# A helical minibinder against the RimM PRC barrel

The starting design is a 92-residue helical minibinder that sits against the strands and adjoining loops of the PRC barrel domain of ribosome maturation factor RimM, from Blochmanniella floridana.

Target sequence: KDEYYWKDIIGCKIMTINGKCLGRVISIIDTKAHDILVVRSEEYGFTKYVDCLIPFILKKIIKDVDLIKNIVVVDWEIYK

Starting binder: PSELEIRYEKLFLQAEMKRILLEKLLKRLDPGSPIAIKYRKFLKTAKKIEKRAKNKEYAASQLDALMRRLQYYINQIRADNPNALEELGKDN

Helix 1 lays L13, Q14 and M17 across a hydrophobic target patch that includes I36, L53, P55 and W76, while K10 pairs with target D75. Helix 3 places M67 against target Y79 and R78 against D51. From helix 4, L85 and L88 reach target V38 and I29.

All structures and binding outcomes here are computed predictions, not measurements. Each candidate is built on the best design so far, the baseline, and compared with it.

## The hydrophobic patch and the approach to helix 4

Against the starting baseline, M17I with R68Y is predicted to bind equivalently. Isoleucine keeps methionine's hold on target I36, L53 and P55, trading I54 for H34, and either side chain at binder position 68 only grazes target Y79 and K80. Neither mutation is kept.

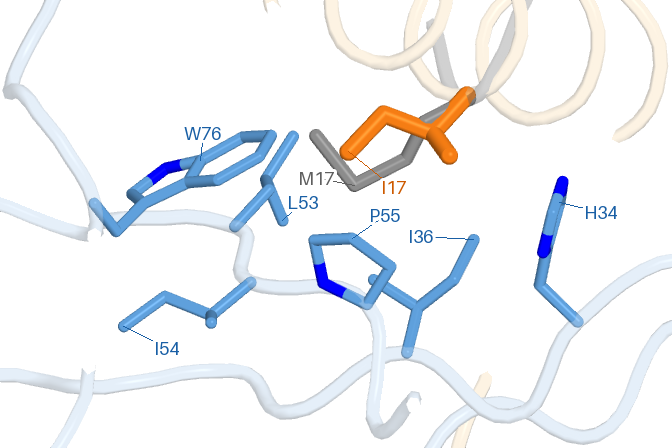
M17I beside target I36, L53 and P55, with the old side chain gray, the new one orange and target residues blue. Throughout, dashed lines are the polar contacts of just the one model drawn; some don't hold up in repeat predictions, and the text doesn't count them.

When you put P82A into the binder, predicted affinity rises. Alanine settles against target Y49, which proline only brushes, and binder L21 and L85 gain packing. Removing the ring may let this loop seat the helices more comfortably. P82A joins the baseline.

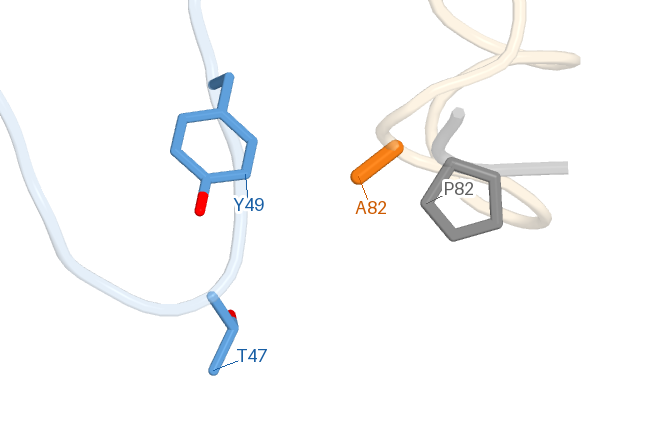
P82A near target T47 and Y49.

Following L13V, the modelled complex shows impaired binding. Valine retains target W76 but exchanges I57 for P55. A shorter, beta-branched side chain probably fills this patch less well and is less suited to a helix, so leucine stays.

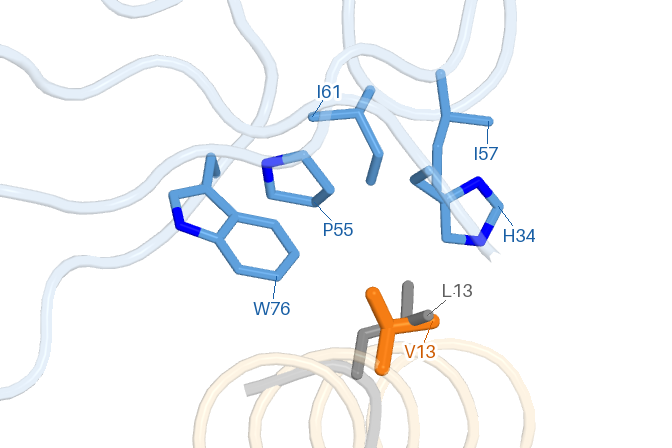
L13V among target P55, I57, I61 and W76.

What R78F does, basically, is leave predicted binding as it was. The salt bridge to target D51 goes, but the ring lies against D51 and V38, perhaps compensating through burial. The baseline keeps arginine.

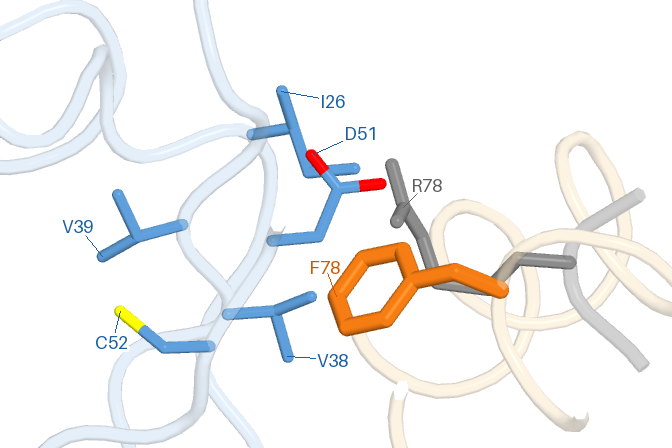
R78F by target V38 and D51, with the old binder laid onto the new pose.

Relative to the baseline, M17Y with L88V is predicted to be far worse. Tyrosine keeps methionine's packing partners and hydrogen-bonds to target H34, but valine loses target I29 and the binder adopts a different pose. Either crowding at 17 or lost packing at 88 could be responsible; both mutations are dropped.

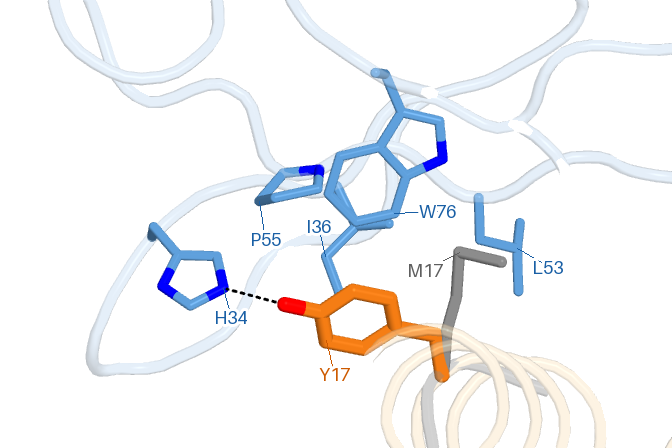
M17Y among target H34, I36, L53 and P55, with the old binder superposed on the new pose.

## Helix 4 and the middle of helix 1

Put L85Y into the binder and computed affinity rises. Where leucine rests on target L53, tyrosine lies against D51 and hydrogen-bonds to it. A ring with a polar tip plausibly suits this boundary between greasy and charged surface. L85Y is carried forward with P82A.

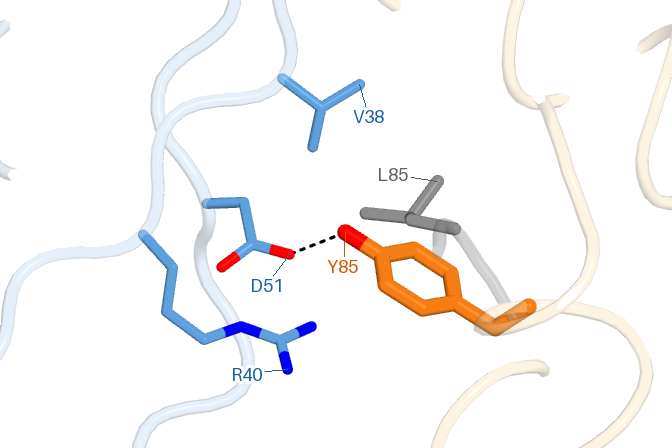
L85Y near target V38, R40 and D51, with the old binder overlaid on the new pose.

Following Q14L and E16L, predicted binding is severely impaired. Binder L14 keeps target W76 and adds I78, while L16 gives up a glancing contact with target H34. The pose shifts and binder R78 loses its salt bridge to D51, which may outweigh the added packing. The two effects cannot be separated, and neither mutation stays.

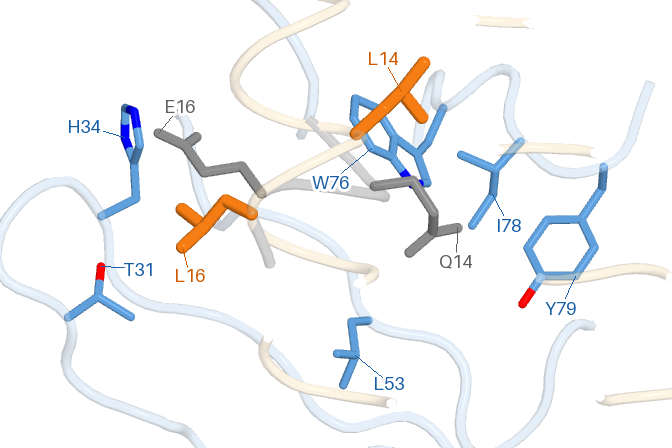
Q14L and E16L with target H34, W76 and I78.

What Y85N does is sharply reduce predicted binding. Asparagine loses both the packing and the hydrogen bond at target D51 and finds no lasting partner. It seems too short and polar for this surface, so tyrosine remains.

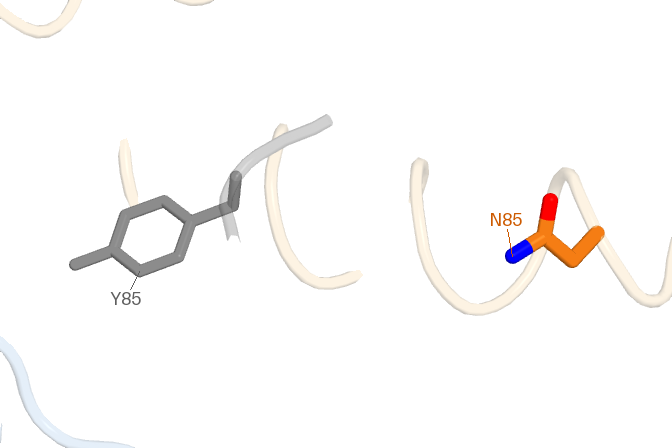
Y85N, with the old binder laid onto the new pose and no target residue close enough to draw.

Compared with the baseline, E9D with Y85F comes out worse in the prediction. Either acid at binder position 9 only skims target K60. Phenylalanine, lacking the hydroxyl, leaves target D51 for V38 and L53. The lost hydrogen bond is a plausible cost, though E9D may contribute, and the pair is set aside.

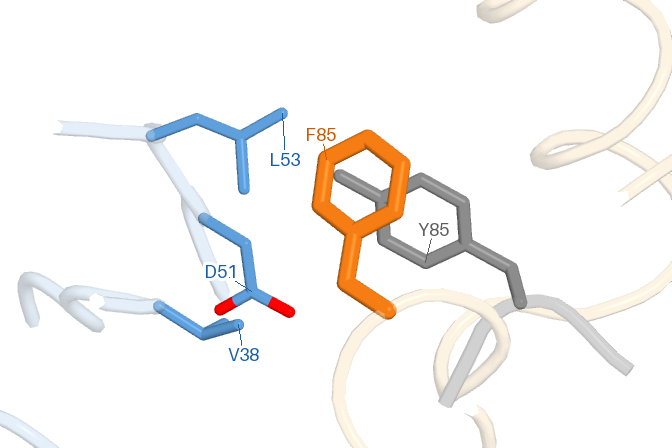
Y85F beside target V38, D51 and L53, with the old binder superposed on the new pose.

## Around the target's C-terminal loop

When you put M67V into helix 3, predicted affinity holds. Valine meets target Y79 as methionine does, and binder D64 and R68 gain contacts with that same tyrosine. A long side chain appears unnecessary here, but the baseline is unchanged.

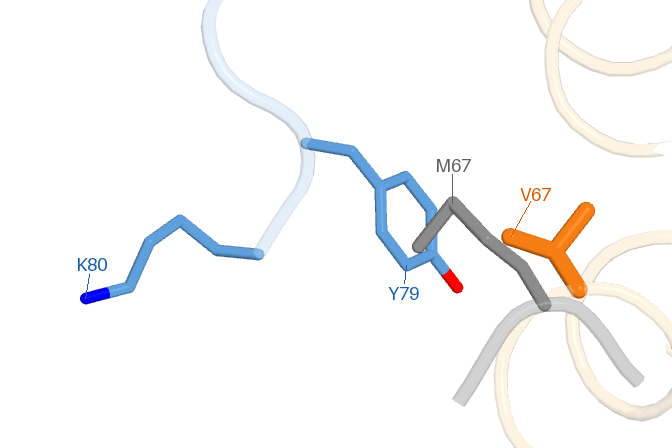
M67V next to target Y79 and K80.

Following Q71Y, the complex is expected to bind more weakly. The side chain moves from target V50 to K80, the pose shifts, and binder K10 loses its hydrogen bond to the target D75 backbone and its packing on W76. The ring may be too bulky for the earlier seating, and glutamine stays.

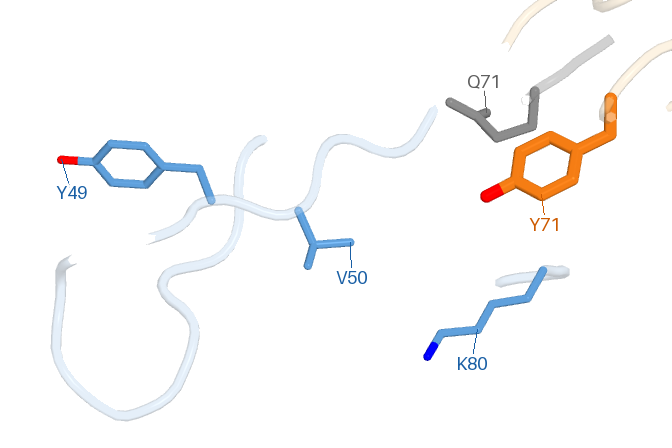
Q71Y with target Y49, V50 and K80.

What L11I does, in the model, is leave binding where it was. Isoleucine lets go of target Y79, suggesting that this contact is dispensable or offset by small gains elsewhere, such as binder L13 reaching target I57. The mutation is not kept.

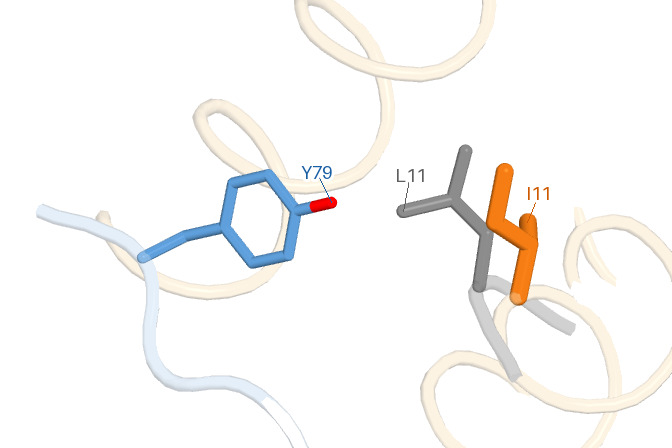
L11I beside target Y79.

## The flanks of helix 1 and the binder's C-terminal end

Against the baseline, E16Q with K18V is predicted to bind better. Binder position 16 stays at the fringe of target H34, and position 18 loses a faint contact with target L53, so local contacts do not explain the gain. Binder E9 gains packing on target K60, and L13 on P55 and I57, which hints at a reseated helix 1. Both mutations enter the baseline, their separate contributions unknown.

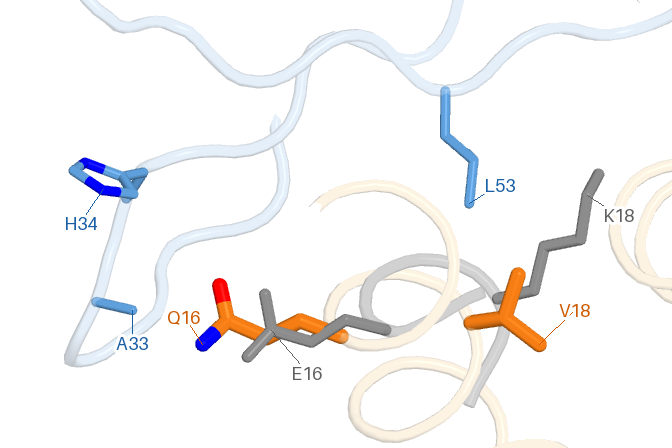
E16Q and K18V near target A33, H34 and L53.

When you introduce R68E and Y85L together, computed affinity holds. Binder E68 keeps target Y79 but loses K80. L85 retains target V38 and a hydrogen bond from its own backbone to S27, while giving up D51 and L53. Tyrosine may matter less in this baseline, where it already lacks the D51 hydrogen bond, or R68E may offset a loss. Neither is adopted.

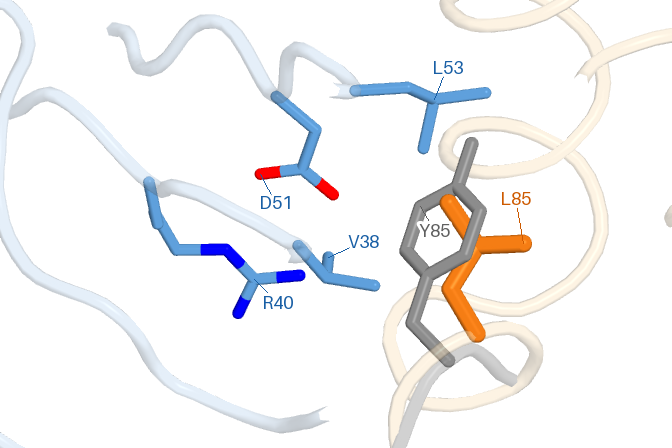
Y85L among target V38, R40, D51 and L53.

Following Q16M, the modelled complex shows unchanged binding. Methionine, like glutamine, only brushes target A33 and H34, so it probably buries little extra surface. Glutamine stays.

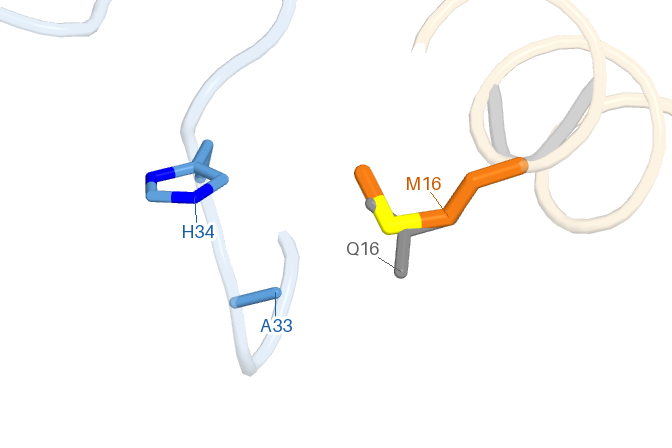
Q16M alongside target A33 and H34.

What N92L does, basically, is leave predicted affinity intact. The terminal asparagine hydrogen-bonds to the target backbone at I28 and D30, whereas leucine makes no stable contact. Bonds from a chain end, which is often mobile, may be worth little. The baseline keeps asparagine.

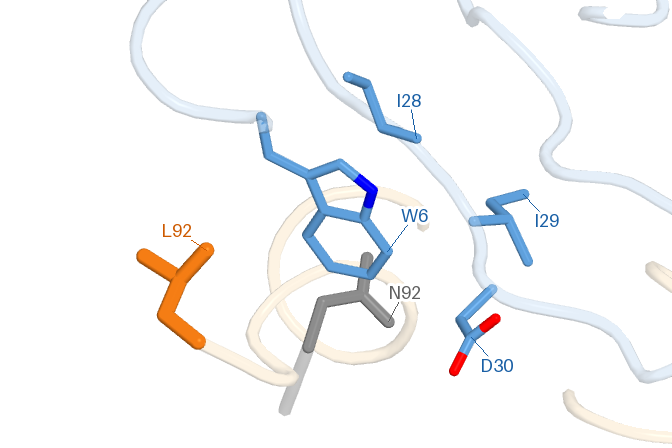
N92L with target I28, I29 and D30.

## The helix 1 face at target W76

Set against the baseline, L13Q with Q14W is predicted to be far worse. Binder Q13 keeps target I57 and W76 but loses P55 and I61, and the larger W14 finds no partner beyond W76. A polar amide in the hydrophobic patch is a likely cost, although bulk at 14 could also hurt. Both are dropped.

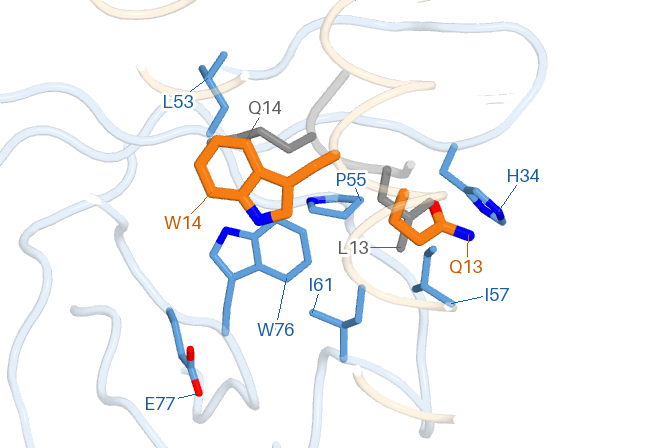
L13Q and Q14W against target P55, I57, I61 and W76.

## The whole interface

The best design carries E16Q, K18V, P82A and L85Y. It is predicted to bind far better than the start, with a confidently modelled interface.

Final binder: PSELEIRYEKLFLQAQMVRILLEKLLKRLDPGSPIAIKYRKFLKTAKKIEKRAKNKEYAASQLDALMRRLQYYINQIRADNANAYEELGKDN

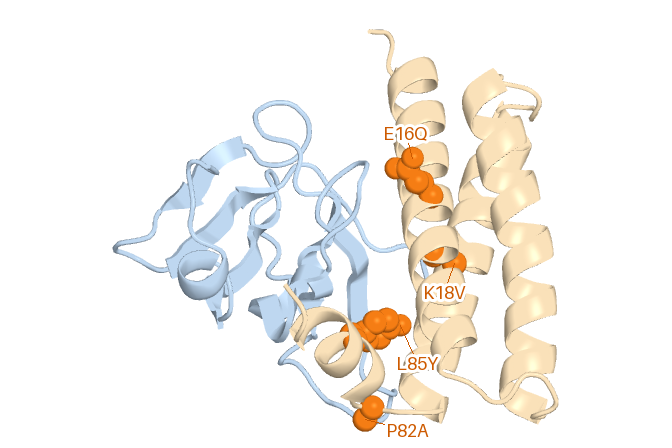
The final complex, with the target pale blue, the binder pale orange and side chains that differ from the start as orange spheres.

The predictions favor a helix that covers the target's hydrophobic patch with medium-sized nonpolar side chains: leucine at binder position 13 and methionine at 17, where isoleucine appears tolerated. Beside them, Q14 rests on target W76, and binder E9, K10 and R78 pair with target K60, D75 and D51, though phenylalanine can stand in at 78.

Toward helix 4, they favor alanine over proline at binder position 82 and a substantial side chain at 85 to cover target V38, D51 and L53. Tyrosine is best supported there, with leucine matching it alongside R68E. The uncharged binder pair Q16 and V18 is preferred to the original charges, while positions 11, 67 and 92 tolerate the substitutions tried.

The mutations to avoid, on these predictions, are valine at 13, tyrosine at 71 and especially asparagine at 85. A polar residue at 13, leucine or tryptophan at 14 and tyrosine at 17 also deserve caution, although each is seen only with a second mutation.